Researcher: The target is a putative L-lactate dehydrogenase operon regulatory protein from Pseudomonadota: MRLADHVVEKLLALVQSRGLQAGQRLPAERQLAEELGVSRTSVREAIQKLASQGVLAARRGDGTYLQSTAPAEWLQDALAPLAA

The starting antibody Fv, numbered sequentially along each chain, is: VH: QVQLVESGGGSVQPGRSLRLSCEASGFTFSLDFMHWVRQPPGKGLEWVSSITASGSGTAYADSVKGRFTISRDNARNSLYLQMNSLRLEDTAFYYCAKDIFLPGLDLDDLGYWGQGTLVTVSS VL: QSVLTQPPSASGTPGQRVTISCSGSSSNIGGLPAYWYQQLPGTAPKLLIYRNNRRPSGVPDRFSGSRSGTSASLAISGLRSEDEADYYCAALDDSEDVLVVFGTGTKVTVL

The predicted pose of the binder on its target:
Amino acid sequence: MRLADHVVEKLLALVQSRGLQAGQRLPAERQLAEELGVSRTSVREAIQKLASQGVLAARRGDGTYLQSTAPAEWLQDALAPLAA
Amino acid sequence: QVQLVESGGGSVQPGRSLRLSCEASGFTFSLDFMHWVRQPPGKGLEWVSSITASGSGTAYADSVKGRFTISRDNARNSLYLQMNSLRLEDTAFYYCAKDIFLPGLDLDDLGYWGQGTLVTVSS
Amino acid sequence: QSVLTQPPSASGTPGQRVTISCSGSSSNIGGLPAYWYQQLPGTAPKLLIYRNNRRPSGVPDRFSGSRSGTSASLAISGLRSEDEADYYCAALDDSEDVLVVFGTGTKVTVL
């Protein structure tokens, strides 16, 4: 499992622990990289993976937003592709 | 208050199996990565295995790969280590540890380890 | 599997400064944060420094950490007899799948 896949799981945990709703903004990529102690590249990769699954939406120059998601089972399905 | 309590240690002969358990409380177990770390008596720390919050990702030290299996039950707040084909060199204190390396965005729960459980492998 | 190299021992008299090196590689200390643990005799390890240079609540400011290149360093200023312990560095290693690596450990003796 690569580092970016671990960052995906931590971003999903953030959504869950903070009770984020659709349309709410995540911390900036630089802040996430700082808080997790990883490169901005790893954070960006994780965001792109979640965006490709419809969980997040990255808006250039404005930040990253939670899209409308299904119930908790949907979040578990978003994690499943990380099991390799 | 974060608590991690290991159990299941004991004395066994080489080739036998043991299953370690770790009961967690005081934090949202299902959102944290977890680790097993061991320390042979009088020696240094050795990482054994890690598991992601969902349980979908696992990793193992080369010395235990193929013999040990990490698992978790998020409904029971429990972490496990199934240890098969035990060897003399597996003798150690085994610690359950909450992840610190990717601590998430809530830093209140830093650096918690259990008290350890002793596994002795001897003939 | 990688390991972080530390000197096996270090010593000082009360009030002195002791430093402990932790040598890694570009896939761990060189690109990812260092962590330090203190282990007093007969106890489980305790987090001393996280993310290179930050102290958890309750850790005195005479403990400090730094990272440069592929090495990390722990400094203990104003050495006290209660600092006699084993010290371990740790980091993630991302050369392939992510692993945790520990240092070989340093026994600090207060003379």
């Amino acid at each position: 499992m690569r580092l970016a896949d671990h960052v995906v799981e931590k971003l999903l945990a953030l959504v869950q622990s903070r009770g984020l709703q659709a349309g709410q903004r995540l911390p900036a990529e630089r802040q996430l990289a700082e808080e997790l102690g990883v490169s901005r590249t790893s954070v960006r990769e994780a965001i792109q993976k979640l965006a490709s699954q419809g969980v997040l939406a990255a808006r250039r120059g404005d930040g990253t937003y939670l899209q409308s998601t299904a119930p908790a089972e949907w979040l578990q399905d978003a994690l499943a592709p990380l099991a390799a | 208050q974060v608590q991690l309590v290991e159990s299941g240690g004991g004395s066994v002969q080489p080739g036998r199996s043991l299953r370690l358990s770790c009961e967690a409380s005081g934090f949202t177990f299902s959102l944290d990565f977890m680790h097993w770390v061991r320390q042979p008596p009088g020696k240094g720390l050795e990482w054994v295995s890690s598991i992601t919050a969902s349980g979908s990702g696992t990793a193992y030290a080369d010395s235990v790969k193929g013999r040990f299996t990490i698992s978790r039950d998020n409904a029971r707040n429990s972490l496990y280590l199934q240890m098969n084909s035990l060897r003399l060199e597996d003798t150690a204190f085994y610690y359950c540890a909450k992840d610190i390396f990717l601590p998430g965005l809530d830093l209140d729960d830093l650096g918690y380890w259990g008290q350890g459980t002793l596994v002795t492998v001897s003939s | 599997q990688s390991v972080l190299t530390q000197p096996p021992s270090a010593s000082g008299t009360p009030g002195q400064r002791v430093t402990i090196s932790c040598s890694g590689s570009s896939s761990n200390i060189g690109g990812l944060p260092a962590y330090w643990y203190q282990q007093l005799p007969g106890t489980a390890p305790k987090l001393l420094i996280y993310r290179n240079n930050r102290r958890p609540s309750g850790v005195p400011d005479r403990f400090s950490g730094s990272r440069s290149g592929t090495s990390a360093s722990l400094a203990i200023s104003g050495l006290r007899s209660e600092d006699e312990a084993d010290y371990y560095c740790a980091a993630l290693d991302d050369s392939e799948d992510v692993l945790v690596v520990f240092g070989t450990g340093t026994k600090v003796t207060v003379l």

Modeller: All structures and binding changes here come from a computational assessment of predicted interfaces, not from measurement.

Researcher: The first variant changes VH serine 56 to arginine and VH glycine 57 to leucine, in CDR-H2. What happens?

Modeller: VH Ser56 hydrogen-bonds to target Glu9, and VH Gly57 grazes target Met1. The variant is a poorer predicted binder, so the starting design remains the template. VH Leu57 meets target Asp5, while VH Arg56 only brushes target Glu9 and Ala78. VH Thr52 shifts from target Met1 to His6, and both it and VH Ala53 lose hydrogen bonds to Glu9, which may explain the loss.

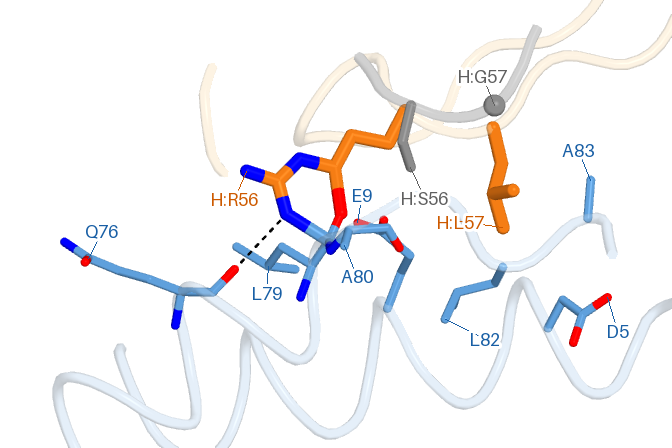
VH serine 56 to arginine and glycine 57 to leucine near target Asp5 and Glu9, with old side chains gray, new ones orange and target residues blue. Dashes in these pictures mark polar contacts in a single prediction; the text counts only contacts that most of the models share.

Researcher: What about VL leucine 32 to phenylalanine?

Modeller: This CDR-L1 leucine lightly touches target Leu3, Gly37 and Val38. The mutation comes out behind in the prediction. No reliable pose emerges, so contacts cannot explain why.

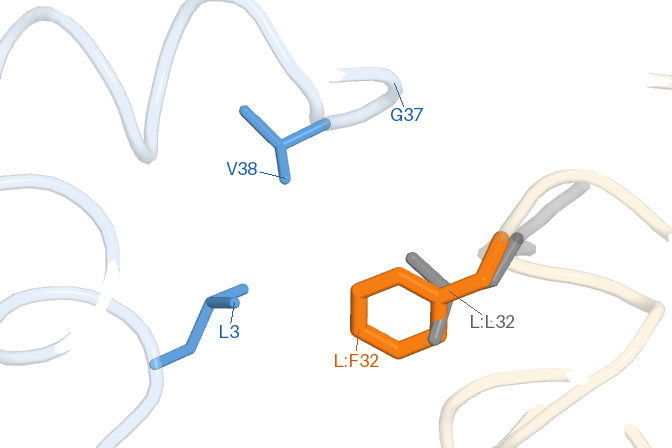
VL leucine 32 to phenylalanine, with target Leu3, Gly37 and Val38.

Researcher: And VH threonine 52 to serine with VL valine 98 to glutamate?

Modeller: VH Thr52 rests against target Met1 and hydrogen-bonds to Glu9. VL Val98, in CDR-L3, pairs its backbone with target Met1 and contacts Arg2, Leu3 and His6. The predicted loss is large, and the pose uncertain. Both mutations reduce nonpolar surface, and burying a charge could add to the cost.

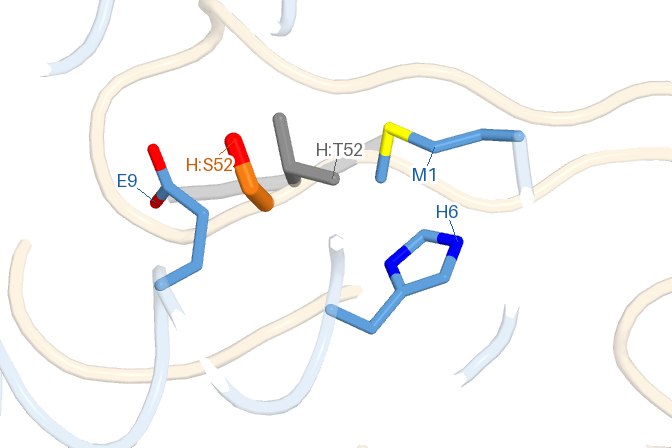
VH threonine 52 to serine, with target Met1, His6 and Glu9.

Researcher: How does VH serine 56 to alanine fare with VL leucine 32 to tyrosine?

Modeller: The serine bonds to target Glu9, and the leucine skims target Leu3, Gry37 and Val38. This pair is predicted to bind much more weakly, with no dependable pose. Alanine lacks the bonding hydroxyl, and an aromatic ring may again fit poorly in CDR-L1.

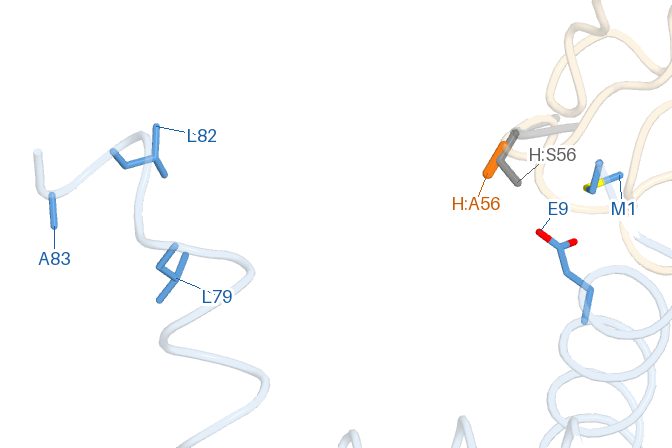
VH serine 56 to alanine, near target Met1, Glu9 and Leu79.

Researcher: Next is VH aspartate 32 to phenylalanine with VL leucine 92 to phenylalanine.

Modeller: The original residues make only glancing contact, with target Lys10 and Leu3 respectively. The variant falls far behind in the prediction and cannot be placed reliably. The rings may crowd the interface, or the negative charge near Lys10 may matter.

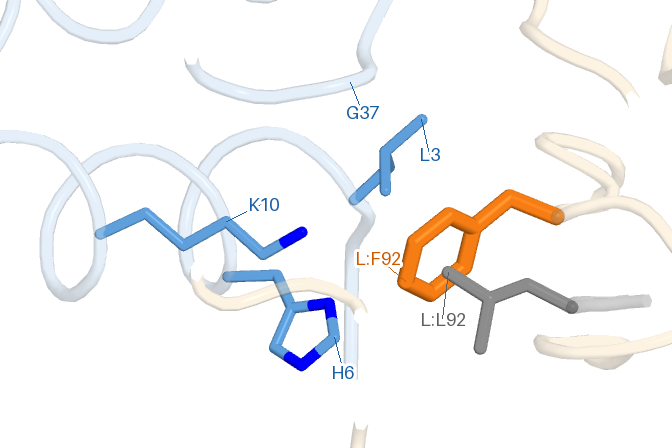
VL leucine 92 to phenylalanine, near target Leu3 and His6.

Researcher: What of VH glycine 104 to arginine with VL valine 98 to isoleucine?

Modeller: VH Gly104, in CDR-H3, brushes target Lys10 and Glu35, while VL Val98 lies against the target's N-terminus. This is a much poorer predicted binder. Its pose is unresolved, though either site might lack room for a larger side chain.

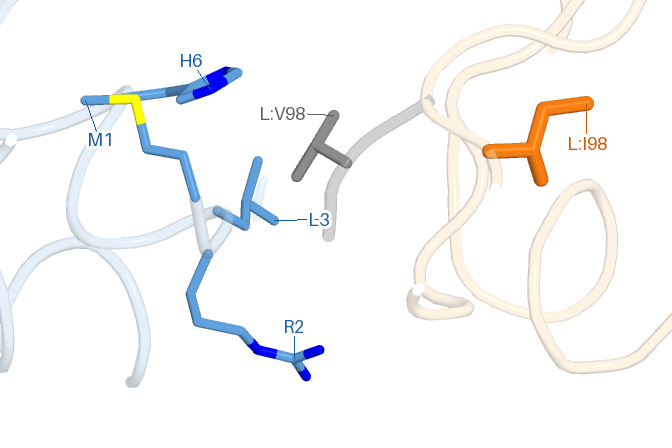
VL valine 98 to isoleucine, overlaid on the template's pose beside target Met1, Arg2, Leu3 and His6.

Researcher: And VH serine 54 to glutamate with VH aspartate 99 to leucine?

Modeller: VH Ser54 hydrogen-bonds to target Glu9 and touches Leu79, and VH Asp99 forms a salt bridge with target Lys10. A large predicted loss follows, without a trustworthy pose. Placing an acid beside Glu9 and removing one from Lys10 could both be unfavorable.

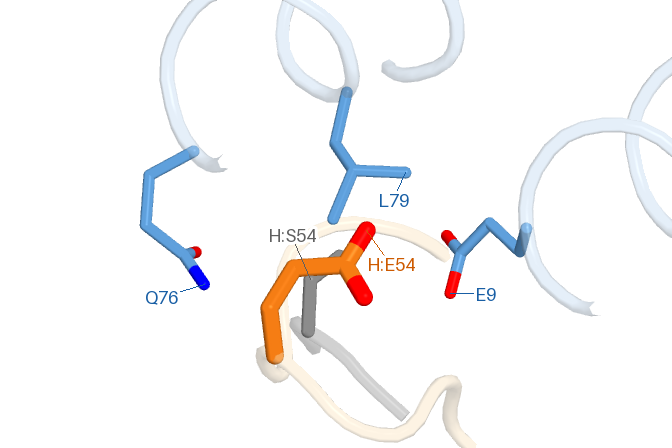
VH serine 54 to glutamate, overlaid on the template's pose near target Glu9, Gln76 and Leu79.

Researcher: What does VH leucine 105 to isoleucine do?

Modeller: This CDR-H3 leucine nestles against target Leu14, Leu32, Glu35 and Leu36. Predicted binding is essentially unchanged, and the template keeps leucine. Isoleucine retains those contacts except Leu36, suggesting that a similar hydrophobic side chain serves the patch about equally well.

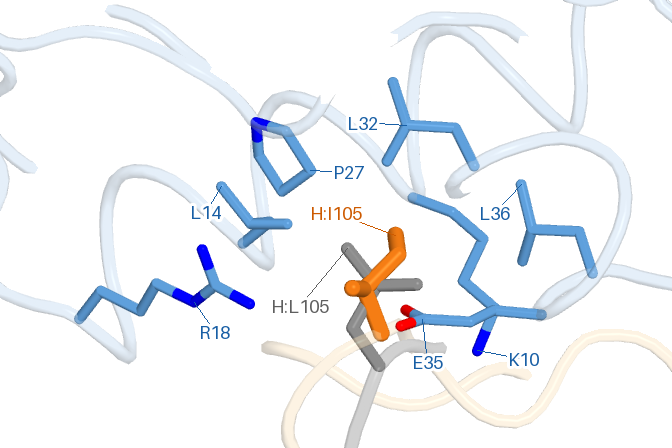
VH leucine 105 to isoleucine, among target Leu14, Leu32, Glu35 and Leu36.

Researcher: And VH leucine 105 to serine?

Modeller: It replaces the same leucine on that largely nonpolar patch. The variant is predicted to bind more weakly. Its placement is uncertain, but small, polar serine probably cannot cover the target's leucines.

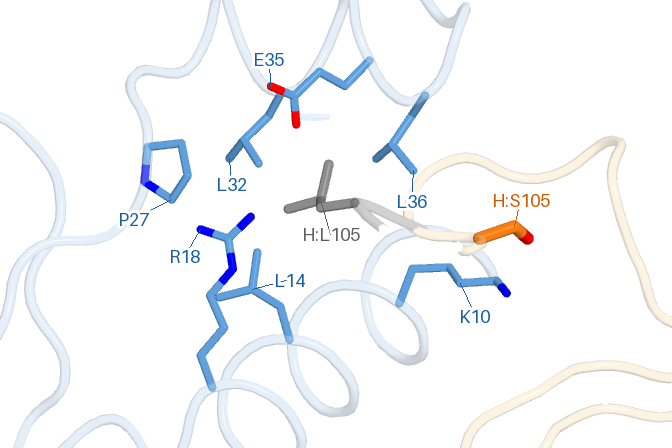
VH leucine 105 to serine, overlaid on the template's pose near target Leu14, Leu32 and Leu36.

Researcher: How about VH leucine 105 to arginine with VL leucine 92 to glycine?

Modeller: VH Leu105 covers that patch, and VL Leu92 grazes target Leu3. The pair comes out far behind in the prediction, with no settled pose. A charge among leucines is plausibly costly, although glycine could also loosen CDR-L3.

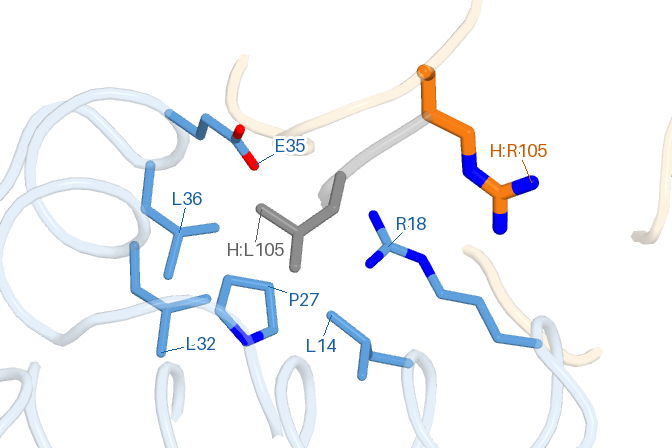
VH leucine 105 to arginine, overlaid on the template's pose near target Leu14, Arg18 and Leu36.

Researcher: Next, VH phenylalanine 33 to leucine with VL aspartate 97 to phenylalanine?

Modeller: VH Phe33, in CDR-H1, lies against target His6, Glu9 and Lys10. VL Asp97 touches target Met1 and hydrogen-bonds to its backbone. The result is a much poorer predicted binder with no clear pose. Losing either the ring's broad surface or the aspartate's bond could be responsible.

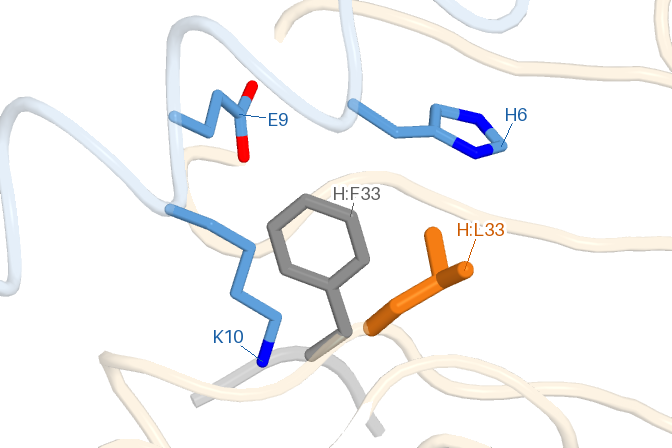
VH phenylalanine 33 to leucine, with target His6, Glu9 and Lys10.

Researcher: And VH phenylalanine 33 to leucine with VL aspartate 97 to glutamate?

Modeller: Again the original ring sits on the target helix and the aspartate holds target Met1. The predicted loss is also large, and the pose unreliable. Keeping the charge offers no rescue, which casts suspicion on the shared VH mutation, though glutamate may simply be too long.

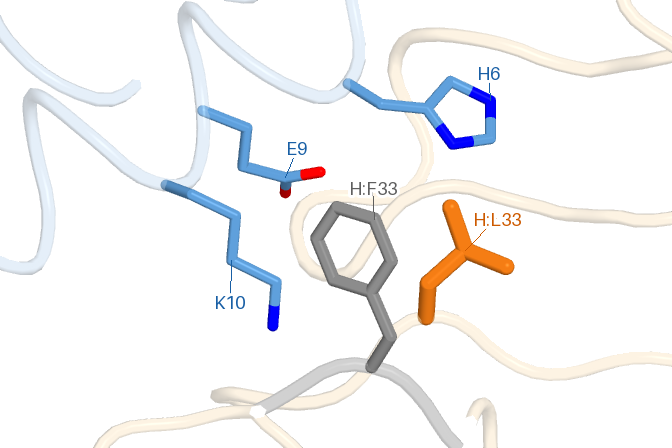
VH phenylalanine 33 to leucine, beside target His6, Glu9 and Lys10.

Researcher: What happens with VH leucine 31 to histidine?

Modeller: This CDR-H1 leucine leans on target Ala13, Gln16 and Ser17. The variant is predicted to bind far more weakly. There is no firm pose to inspect, but a polar ring may suit the surface around Ala13 poorly.

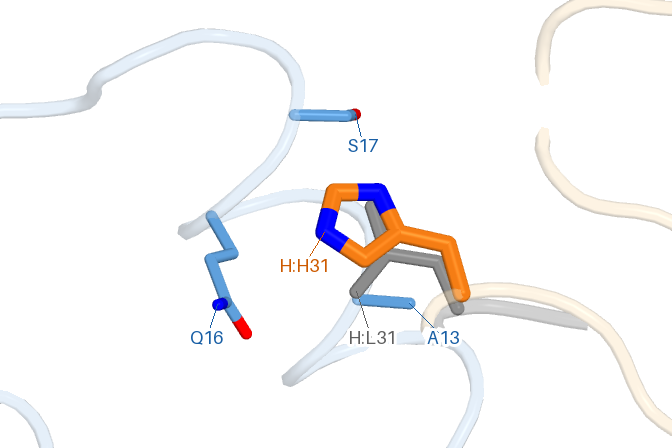
VH leucine 31 to histidine, overlaid on the template's pose near target Ala13, Gln16 and Ser17.

Researcher: What about VH serine 56 to arginine alone?

Modeller: In the template, still the starting design, the serine hydrogen-bonds to target Glu9. This variant is a better predicted binder and becomes the template. VH Arg56 lies against target Trp74 and hydrogen-bonds to its backbone, so its longer reach probably helps. The first variant differs only by VH Leu57, implicating that leucine in the earlier loss.

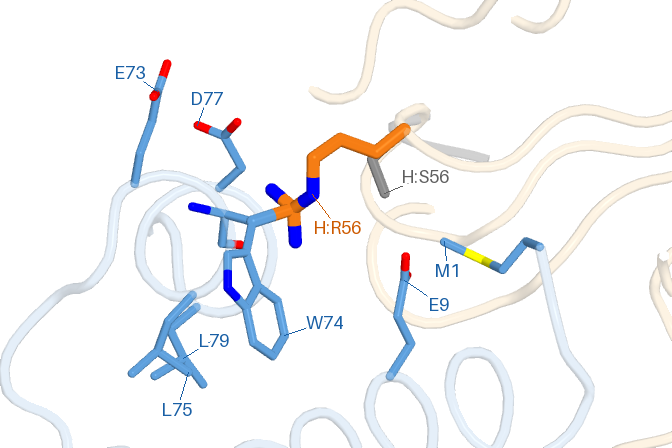
VH serine 56 to arginine, near target Glu9 and Trp74.

Researcher: Then VH aspartate 32 to glutamate with VH leucine 110 to isoleucine?

Modeller: VH Asp32 just reaches target Lys10, and VH Leu110, in CDR-H3, has no persistent target contact. The pair gives a predicted gain, and both carry forward. Their own contacts stay much the same. Elsewhere, VH Thr52 picks up target His6 and VL Asp94 meets target Leu3, while VL Arg54 loses its salt bridge to target Glu34. The effect may be indirect, and neither mutation can be credited alone.

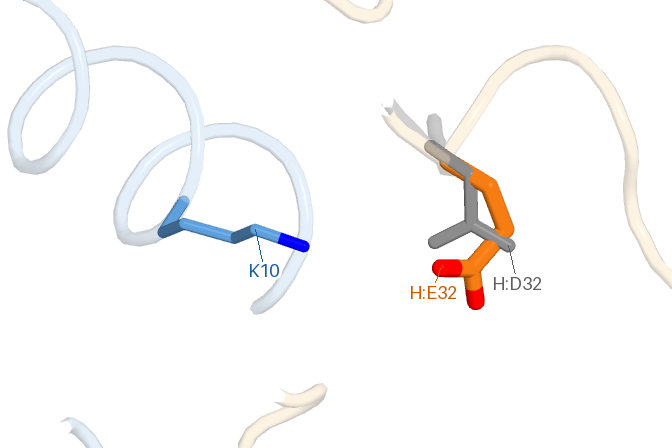
VH aspartate 32 to glutamate, beside target Lys10.

Researcher: How about VH alanine 53 to serine with VH proline 103 to glycine?

Modeller: The VH Ala53 backbone bonds to target Glu9, and VH Pro103 skims target Lys10, Glu35 and Leu36. The variant comes out ahead in the prediction and becomes the template. VH Ser53 hydrogen-bonds to Glu9, VH Gly103 makes a backbone-to-backbone bond with Leu36, and VH Glu32 gains a salt bridge to Lys10. These apparently outweigh the contacts lost between VH Leu105 and target Leu32, and between VH Asp106 and target Ser17 and Arg18. The new hydroxyl and glycine's backbone freedom could both contribute.

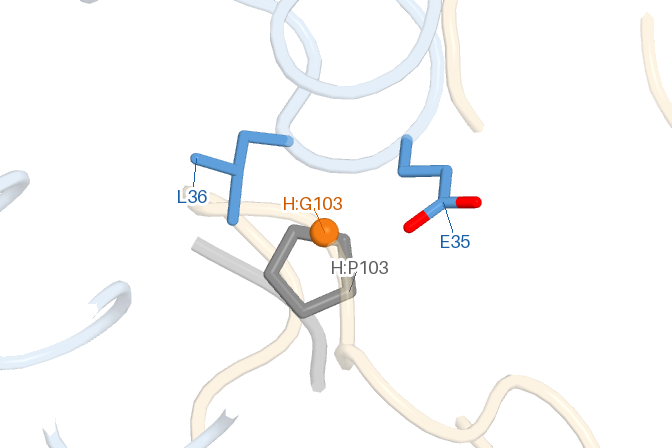
VH proline 103 to glycine, with target Glu35 and Leu36.

Researcher: And VH leucine 31 to isoleucine with VH leucine 102 to valine?

Modeller: VH Leu31 contacts target Ala13, Gln16 and Ser17, while VH Leu102 spans target Leu3, His6 and Lys10. This is a large predicted loss, so neither is kept. VH Ile31 gains a backbone hydrogen bond to Lys10 but loses Gln16, and VH Val102 retains only Lys10. Side chains that branch nearer the backbone may lack the necessary reach.

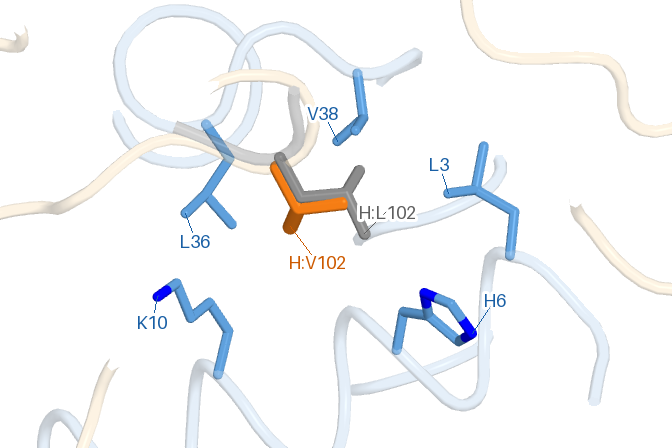
VH leucine 102 to valine, near target Leu3, His6 and Lys10.

Researcher: What does VH phenylalanine 33 to glutamine do?

Modeller: The ring covers target His6, Glu9 and Lys10. With glutamine, the Fv is predicted to bind much more weakly, and the template stands. VH Gln33 bonds to the His6 backbone but stays snug only against Lys10, and VL Asp97 loses its packing with target Met1. A hydrogen bond seems a poor substitute for the aromatic surface.

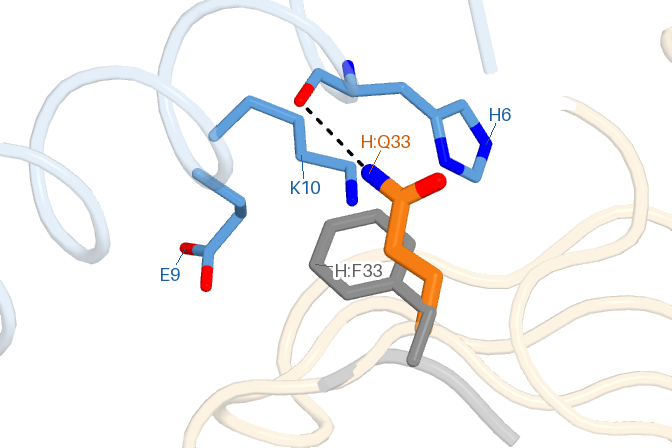
VH phenylalanine 33 to glutamine, with target His6, Glu9 and Lys10.

Researcher: Which design is best overall?

Modeller: It carries VH Glu32, Ser53, Arg56, Gly103 and Ile110, and is a far better predicted binder than the start, with moderate confidence in its interface: VH: QVQLVESGGGSVQPGRSLRLSCEASGFTFSLEFMHWVRQPPGKGLEWVSSITSSGRGTAYADSVKGRFTISRDNARNSLYLQMNSLRLEDTAFYYCAKDIFLGGLDLDDIGYWGQGTLVTVSS VL: QSVLTQPPSASGTPGQRVTISCSGSSSNIGGLPAYWYQQLPGTAPKLLIYRNNRRPSGVPDRFSGSRSGTSASLAISGLRSEDEADYYCAALDDSEDVLVVFGTGTKVTVL

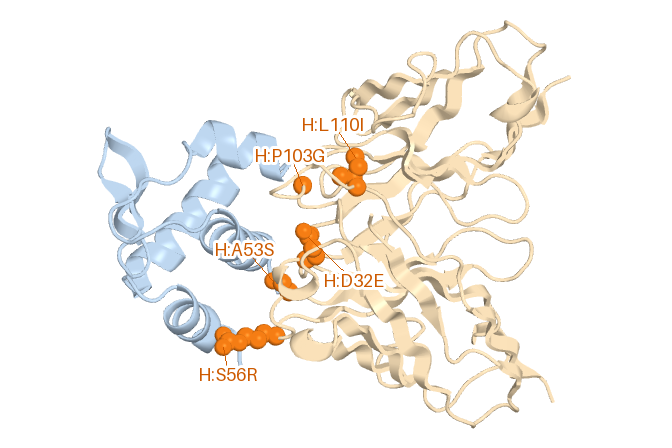
The final complex, with the target pale blue, the binder pale orange and side chains that differ from the start as orange spheres.

Researcher: So what does this target want from a binder?

Modeller: Along the target helix from Leu3 to Ser17, the predictions favor an aromatic ring at VH 33 and leucines at VH 31 and 102, with leucine or isoleucine at VH 105 beside target Leu14. They favor small hydroxyl side chains at VH 52 to 54 around target Glu9, and an acid such as VH Glu32 near target Lys10. VL Asp97 and Val98 hold the target's N-terminus, while VL Arg51 and Arg54 engage target Glu34 in the final model.

Arginine at VH 56 is favored, although its contact with target Trp74 is not evident in the final model. So is glycine at VH 103, seen only alongside VH Ser53. The predictions argue against polar replacements at the hydrophobic positions, aromatic rings at VL 32 and leucine at VH 57 beside VH Arg56.